Target, a bacterial Cu(I)-responsive transcriptional regulator: MNIGQASRASGISAKMIRYYEAIGLIPKATRSYSGYRHYDERDIHVLLFINRARAAGFSIAHIKKLLLLWQDRRRPAREVKQLATSHLKELREKISELQSIAETLSQLIAHCRGDDRPDCPILDTLSDKDATQEFAETSKPNRLHSSVRQSSSKQCVKTK

Starting binder: SLWDIYDDPEFMRRFQEAMDEFDREIEERRRRNGGSDDDDDDEIDDLFQEFFQRFMRAYMQAQ

A model of the two together, with the target as the first chain:
């Protein structure tokens, strides 16, 4: 198969196939006698695996590890289970965070009259130094605050 | 790890913007060259590798 056929068979765009090769997630494609990319059935199977894992929300780092485990004849099933269990936990934590954000916004919307008046609780809360903390605290389950200030920045790098 | 960079949402956002520019460049080349659009073109592979290496250098410098 050429890259266009591989793209259709795998559901991955040709540009993303090139990207996966460039980052080393998949090996560089073999070339036909004419110099065109050639993908065999095994290559398509790997691409389908990657596409399905991305759809399940696995990170690129996790997919690399899953591919290694899948190709290892001696792989212990517990390593795959541990990786999937950790990913499920991460997904559930993200769901909880998104639900908390949605609840905070829902409360702000409920307090806004939505008329032509200039006063608006949504804007007041976003512009005020203390109000975002108030809504965020009441909508979050009992996670302890480290002393995170209003000056939280893009360098908040506490990942799990 | 280098793999964590590929999962950063800011990386993917900037990569998608750069990819859109790359697509426009490829389309312009096709118009100049009489519309050859073979998906396995060695020229496209070379352009993509140069594009990707330039993007990675700029991204790593900016963080």
């Amino acid at each position: 198969m050429n890259i266009g056929q591989a793209s259709r068979a795998s559901g991955i765009s040709a540009k993303m196939i090139r990207y996966y090769e460039a980052i080393g997630l998949i090996p560089k494609a073999t070339r036909s006698y004419s110099g065109y990319r050639h993908y065999d059935e095994r290559d398509i199977h790997v691409l389908l695996f990657i596409n399905r894992a991305r759809a399940a929300g696995f990170s690129i780092a996790h997919i690399k590890k899953l591919l290694l485990l899948w190709q290892d004849r001696r792989r212990p099933a517990r390593e795959v289970k541990q990786l999937a269990t950790s990913h499920l936990k991460e997904l559930r934590e993200k769901i909880s965070e998104l639900q908390s954000i949605a609840e905070t916004l829902s409360q702000l919307i409920a307090h806004c009259r939505g008329d032509d008046r200039p006063d608006c609780p949504i804007l007041d809360t976003l512009s005020d130094k203390d109000a975002t903390q108030e809504f965020a605290e009441t909508s979050k389950p009992n996670r302890l605050h480290s002393s995170v200030r209003q000056s939280s920045s893009k360098q908040c790098v506490k990942t799990k | 790890s280098l793999w964590d960079i590929y999962d950063d949402p800011e990386f993917m956002r900037r990569f998608q913007e750069a990819m859109d520019e790359f697509d426009r460049e490829i389309e312009e080349r096709r118009r100049r060259n009489g519309g050859s659009d073979d998906d396995d073109d060695d020229e496209i592979d070379d352009l993509f590798q140069e594009f990707f290496q330039r993007f990675m250098r700029a991204y790593m410098q900016a963080q």

The target's site combines nonpolar surface (Y19, A22, I23, L25, I60) with a basic stretch (K15, R18, R31, R37), and the binder meets it with three helices. All structures and binding changes here come from computation, not experiment. Each mutant builds on the incumbent, the best design so far.

## Mutant 1

Problem: Binder F15 and M19 rest on target Y19 and K15, D42 grazes R31 and G35, and D45 forms salt bridges with R18, R31 and R37. What does F15L+M19T+D42Y+D45E do?

Solution: Predicted binding is much weaker, with no reliable pose. Shrinking two nonpolar side chains may cost packing, though any of the four mutations could be responsible.

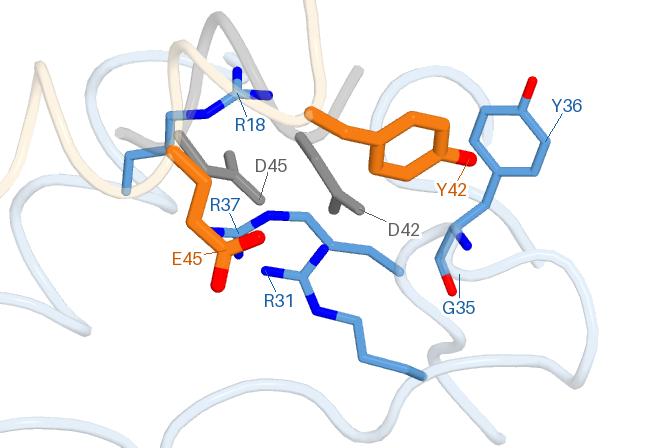
D45E and D42Y, laid onto the earlier pose near target R18, R31 and R37, with old side chains gray, new ones orange and target residues blue. Throughout, dashed lines are the polar contacts of just the one model drawn; only those that persist from model to model count as bonds in the text.

## Mutant 2

Problem: Binder D23 pairs with target K15, and F48 lies against R18 and Y19. How does D23Q+F48M fare?

Solution: Computed binding drops sharply, and placement becomes uncertain. Glutamine cannot form the salt bridge and methionine lacks a flat ring; either loss could matter.

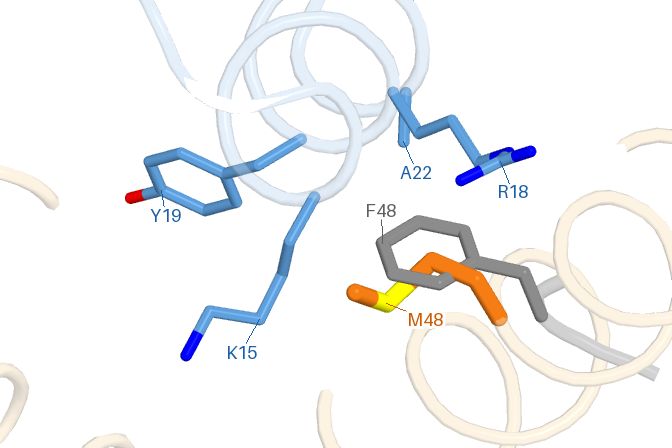
F48M with target K15, R18, Y19 and A22.

## Mutant 3

Problem: Binder Y6 covers target I23 and I60, while F11 touches Y19. What follows from Y6L+F11I?

Solution: The mutant is predicted to bind more weakly and has no dependable pose. Both replacements are hydrophobic but smaller, so they may reach less of this surface.

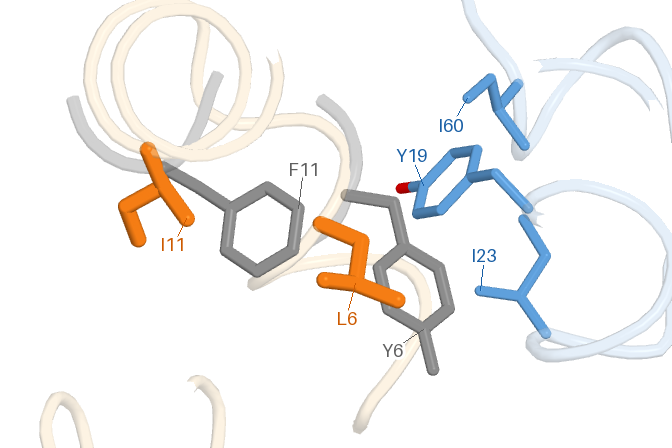
Y6L and F11I with target Y19, I23 and I60.

## Mutant 4

Problem: Binder D7 hydrogen-bonds to the backbone of target I60 and A61, and F15 meets Y19. What about D7T+F15V?

Solution: Predicted binding is far weaker, leaving the pose unresolved. Aspartate suits exposed backbone NH groups at a helix start, which threonine may serve poorly. Valine also removes the ring.

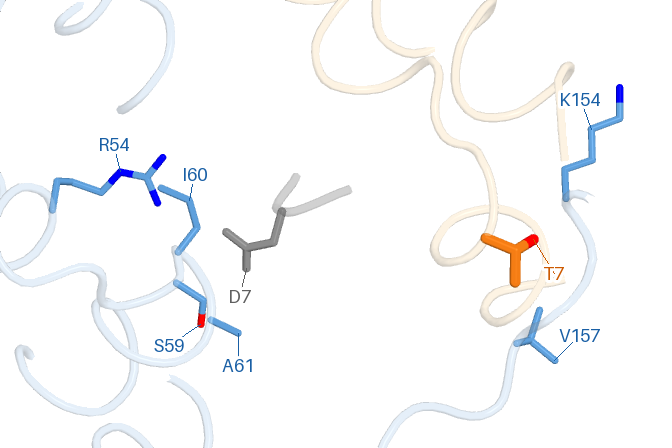
D7T, laid onto the earlier pose near target S59, I60 and A61.

## Mutant 5

Problem: Binder W3 nestles among target I23, G24, L25, I60, A61 and K64, while D45 engages the arginines. How does W3Y+D45Y compare?

Solution: Computed binding goes down, without a trustworthy pose. Possibly a hydroxyl is unwelcome in the largely nonpolar pocket, or a bulky ring crowds the arginines.

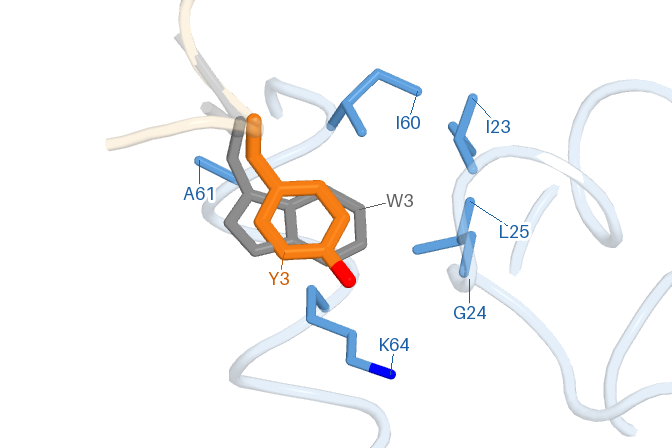
W3Y with target I23, L25, I60 and K64.

## Mutant 6

Problem: Binder D7 holds the target backbone at I60 and A61, and F11, in helix 2, contacts Y19. What happens with D7Q+F11P?

Solution: Much weaker binding is predicted, and no clear pose emerges. Proline may disturb the helix, while the longer, neutral glutamine may miss the backbone bonds.

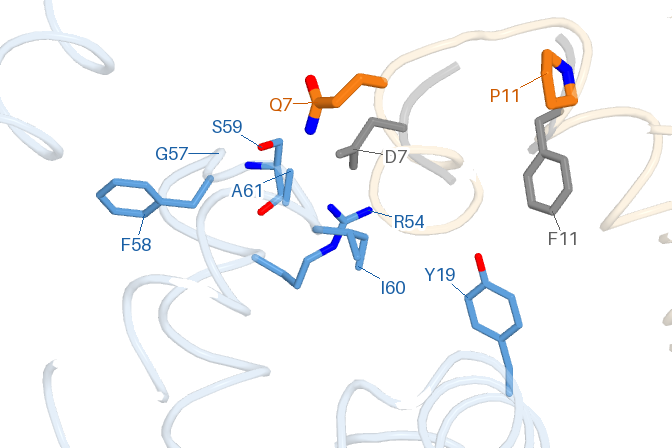
D7Q and F11P, laid onto the earlier pose near target Y19, I60 and A61.

## Mutant 7

Problem: Binder D40 touches target N2, and F52 sits on Y19, A22 and I23. What is the effect of D40S+F52Y?

Solution: Predicted binding is weaker, and the arrangement is uncertain. Burying a hydroxyl on this nonpolar patch could be costly, although D40S may contribute too.

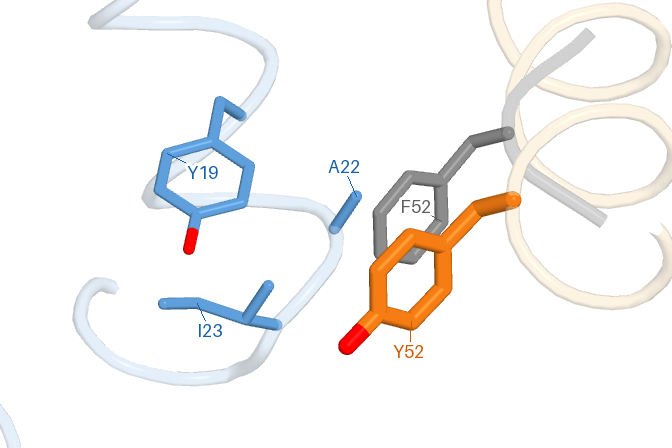
F52Y with target Y19, A22 and I23.

## Mutant 8

Problem: Binder F15, F48 and F52 surround target Y19, while D41 brushes Y36. How does F15Y+D41G+F48W+F52E perform?

Solution: Computed binding falls steeply, with no settled pose. A charge now replaces a ring on nonpolar surface, a plausible cause among several.

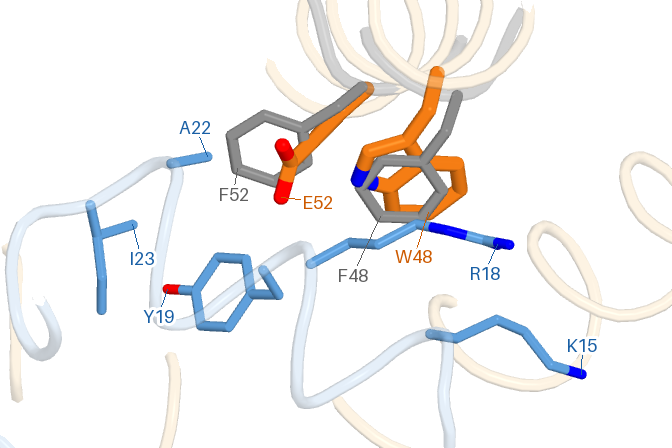
F52E and F48W with target R18, Y19, A22 and I23.

## Mutant 9

Problem: Binder W3 occupies the pocket around target L25 and I60, and F22 has no lasting target contact. What does W3F+F22W bring?

Solution: The mutant is predicted to bind more tightly and becomes the incumbent. F3 keeps the pocket contacts except target I23, W22 only skims K15, and binder F11 leaves Y19. Phenylalanine may fit the pocket more comfortably, but the contacts do not explain the gain.

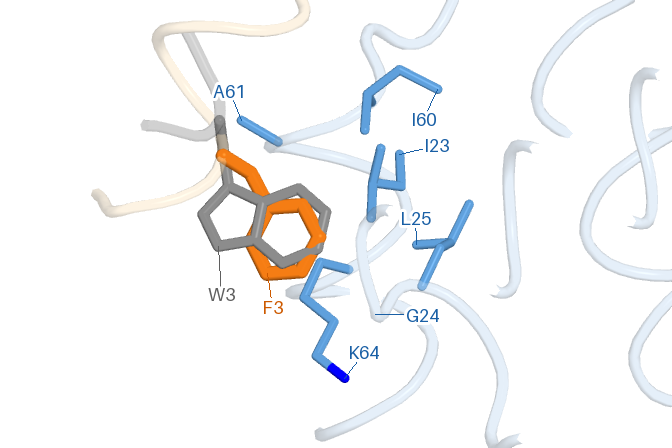
W3F with target I23, L25, I60 and K64.

## Mutant 10

Problem: Binder F15 and F52 both press on target Y19, with F52 also reaching A22 and I23. What comes of F15L+F52L?

Solution: Predicted binding is far weaker, and the binder cannot be placed reliably. Since leucine is also hydrophobic, ring size or shape probably matters at one or both positions.

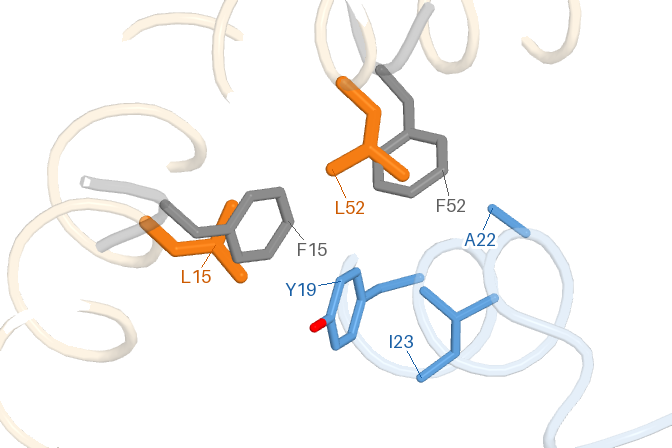
F52L and F15L with target Y19, A22 and I23.

## Mutant 11

Problem: Binder D41 grazes target R18, D42 pairs with R31, D45 bridges the arginines, and F48 contacts R18 and Y19. What about D41E+D42Y+D45I+F48Y?

Solution: Computed binding goes down markedly, with no credible pose. Removing two acids from the basic stretch may hurt, as may the hydroxyl at position 48.

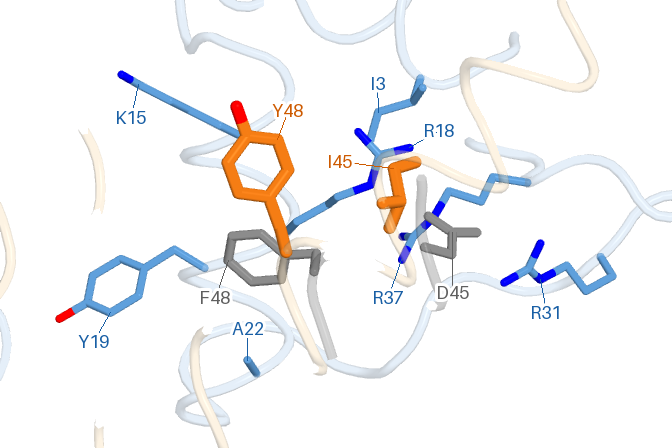
F48Y and D45I, laid onto the earlier pose near target R18, Y19, R31 and R37.

## Mutant 12

Problem: Binder F15 meets target Y19, D23 pairs with K15, D39 bonds to R18 through its backbone, and D40 touches N2, I3 and Y36. How does F15P+D23E+D39L+D40G fare?

Solution: It is predicted to bind much more weakly, in no definite position. Proline and glycine may destabilize helices 2 and 3, besides giving up contacts.

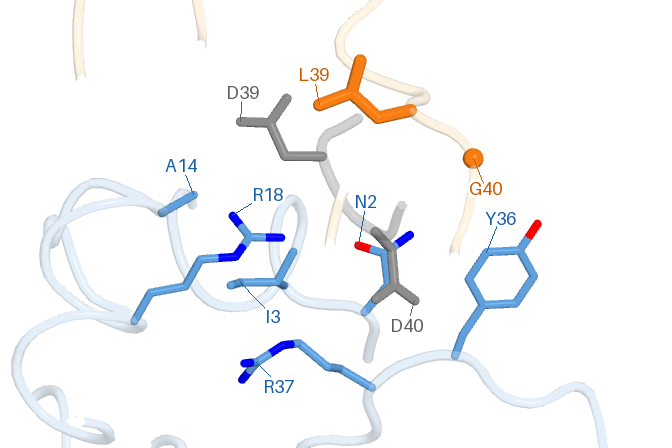
D40G and D39L, laid onto the earlier pose near target N2, I3, R18 and Y36.

## Mutant 13

Problem: Binder D39 makes a backbone hydrogen bond to target R18, and D45 forms salt bridges with R18, R31 and R37. What does D39E+D45T do?

Solution: Predicted binding is much stronger, making this the incumbent. E39 rests on target Y36, while T45 hydrogen-bonds to R18 and lies against R18 and R37. Binder D42 gains Y36 contact and backbone hydrogen bonds with R37; D23 loses its packing against K15.

Position 45 therefore need not be acidic. A small polar side chain may let helix 3 settle closer, though neither mutation is tested alone.

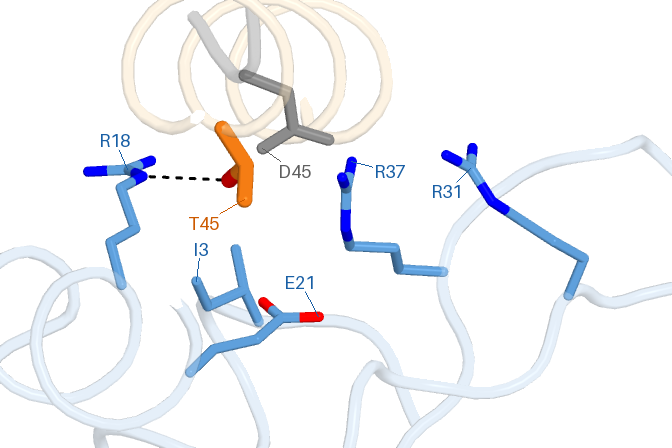
D45T with target R18, R31 and R37.

## Mutant 14

Problem: Binder F15, M19, E39 and Q49 touch target Y19, K15, Y36 and A22, respectively. What follows from F15L+M19F+E39A+Q49Y?

Solution: Computed binding drops heavily, and the pose is in doubt. Every mutant replacing F15 has lost ground, which suggests its ring matters, but other mutations always accompany it.

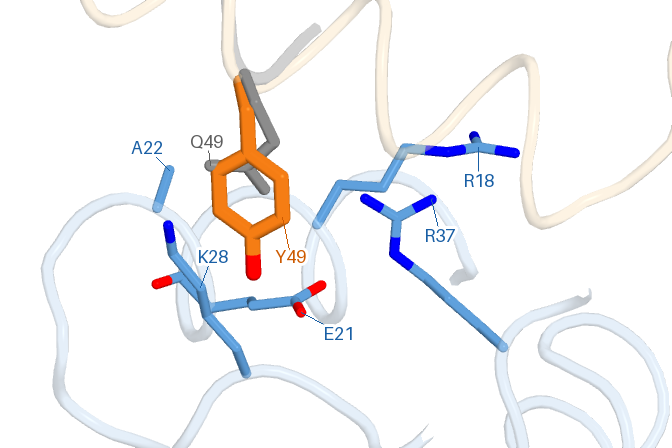
Q49Y, laid onto the earlier pose near target E21, A22 and K28.

## Mutant 15

Problem: Binder D38 hydrogen-bonds to target N2, D41 brushes I3 and R18, I44 leans on R18, and Q49 on A22. How does D38E+D41E+I44V+Q49Y compare?

Solution: Computed binding goes up, and this mutant takes over as incumbent. E38 lies against target N2 and Y36. E41 reaches I3 and adds a salt bridge and backbone hydrogen bond to R18, which V44 still touches. Y49 hydrogen-bonds to E21 and covers E21, A22 and K28.

Longer reach at positions 38, 41 and 49 may explain the gain. D41E and Q49Y also appear in mutants 11 and 14, whose losses may thus stem from their other mutations.

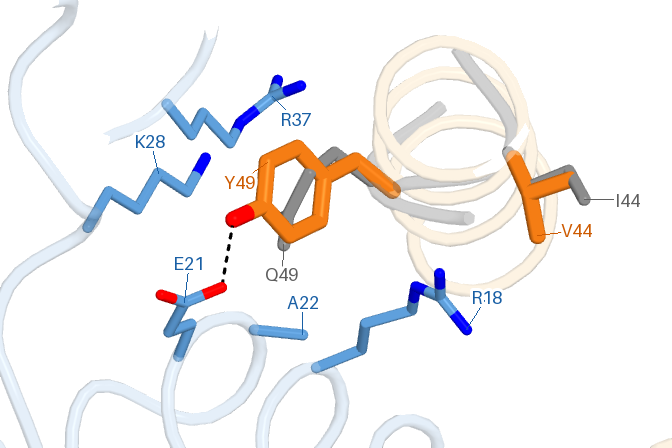
Q49Y and I44V with target R18, E21, A22 and K28.

## Mutant 16

Problem: Binder F3 fills the pocket by target L25 and I60, and E41 engages I3 and R18. What happens with F3E+E41L?

Solution: Predicted binding is far weaker, and the pose shifts. E3 finds no stable partner, and L41 merely grazes target L69 and W70. Binder Y6 leaves I60, and D46 loses its salt bridge with R31. Putting a charge at the nonpolar pocket while removing one beside R18 probably undermines both areas.

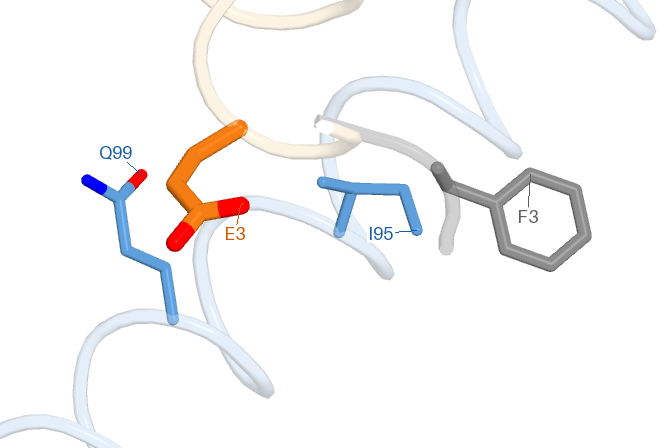
F3E, with the old binder laid onto the new pose near target I95 and Q99.

## The resulting design

Mutant 15 is the overall best, carrying W3F+F22W+D38E+D39E+D41E+I44V+D45T+Q49Y. It has a confidently modelled interface and is predicted to bind much more tightly than the start.

Final binder: SLFDIYDDPEFMRRFQEAMDEWDREIEERRRRNGGSDEEDEDEVTDLFYEFFQRFMRAYMQAQ

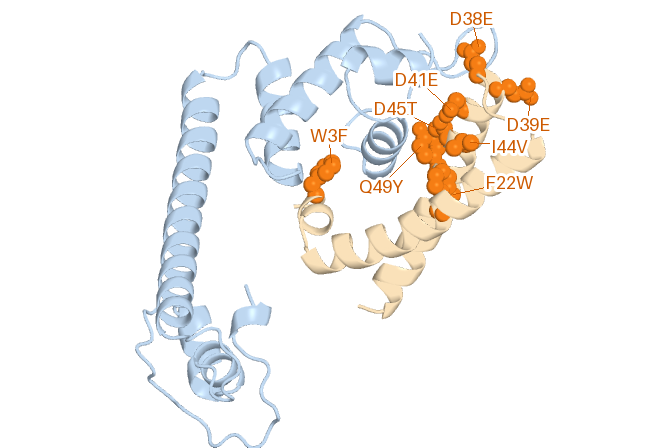
The final complex, with the target pale blue, the binder pale orange and side chains that differ from the start as orange spheres.

## What this target wants

Because mutations come in groups, these preferences are inferences. On helix 1, the predictions favor F3 in the target's L25/I60 pocket, Y6 over I23 and I60, and D7 against the backbone of I60 and A61. Around target Y19, they favor phenylalanine at binder positions 15, 48 and 52, with M19 and D23 beside target K15.

On helix 3, they favor binder E38 and E39 by target Y36, acids at 41, 42 and 46 facing the arginines, a small polar T45 against R18, and Y49 reaching E21 and K28. They disfavor charges on the nonpolar patches, replacing the phenylalanines around Y19, and proline or glycine within the helices.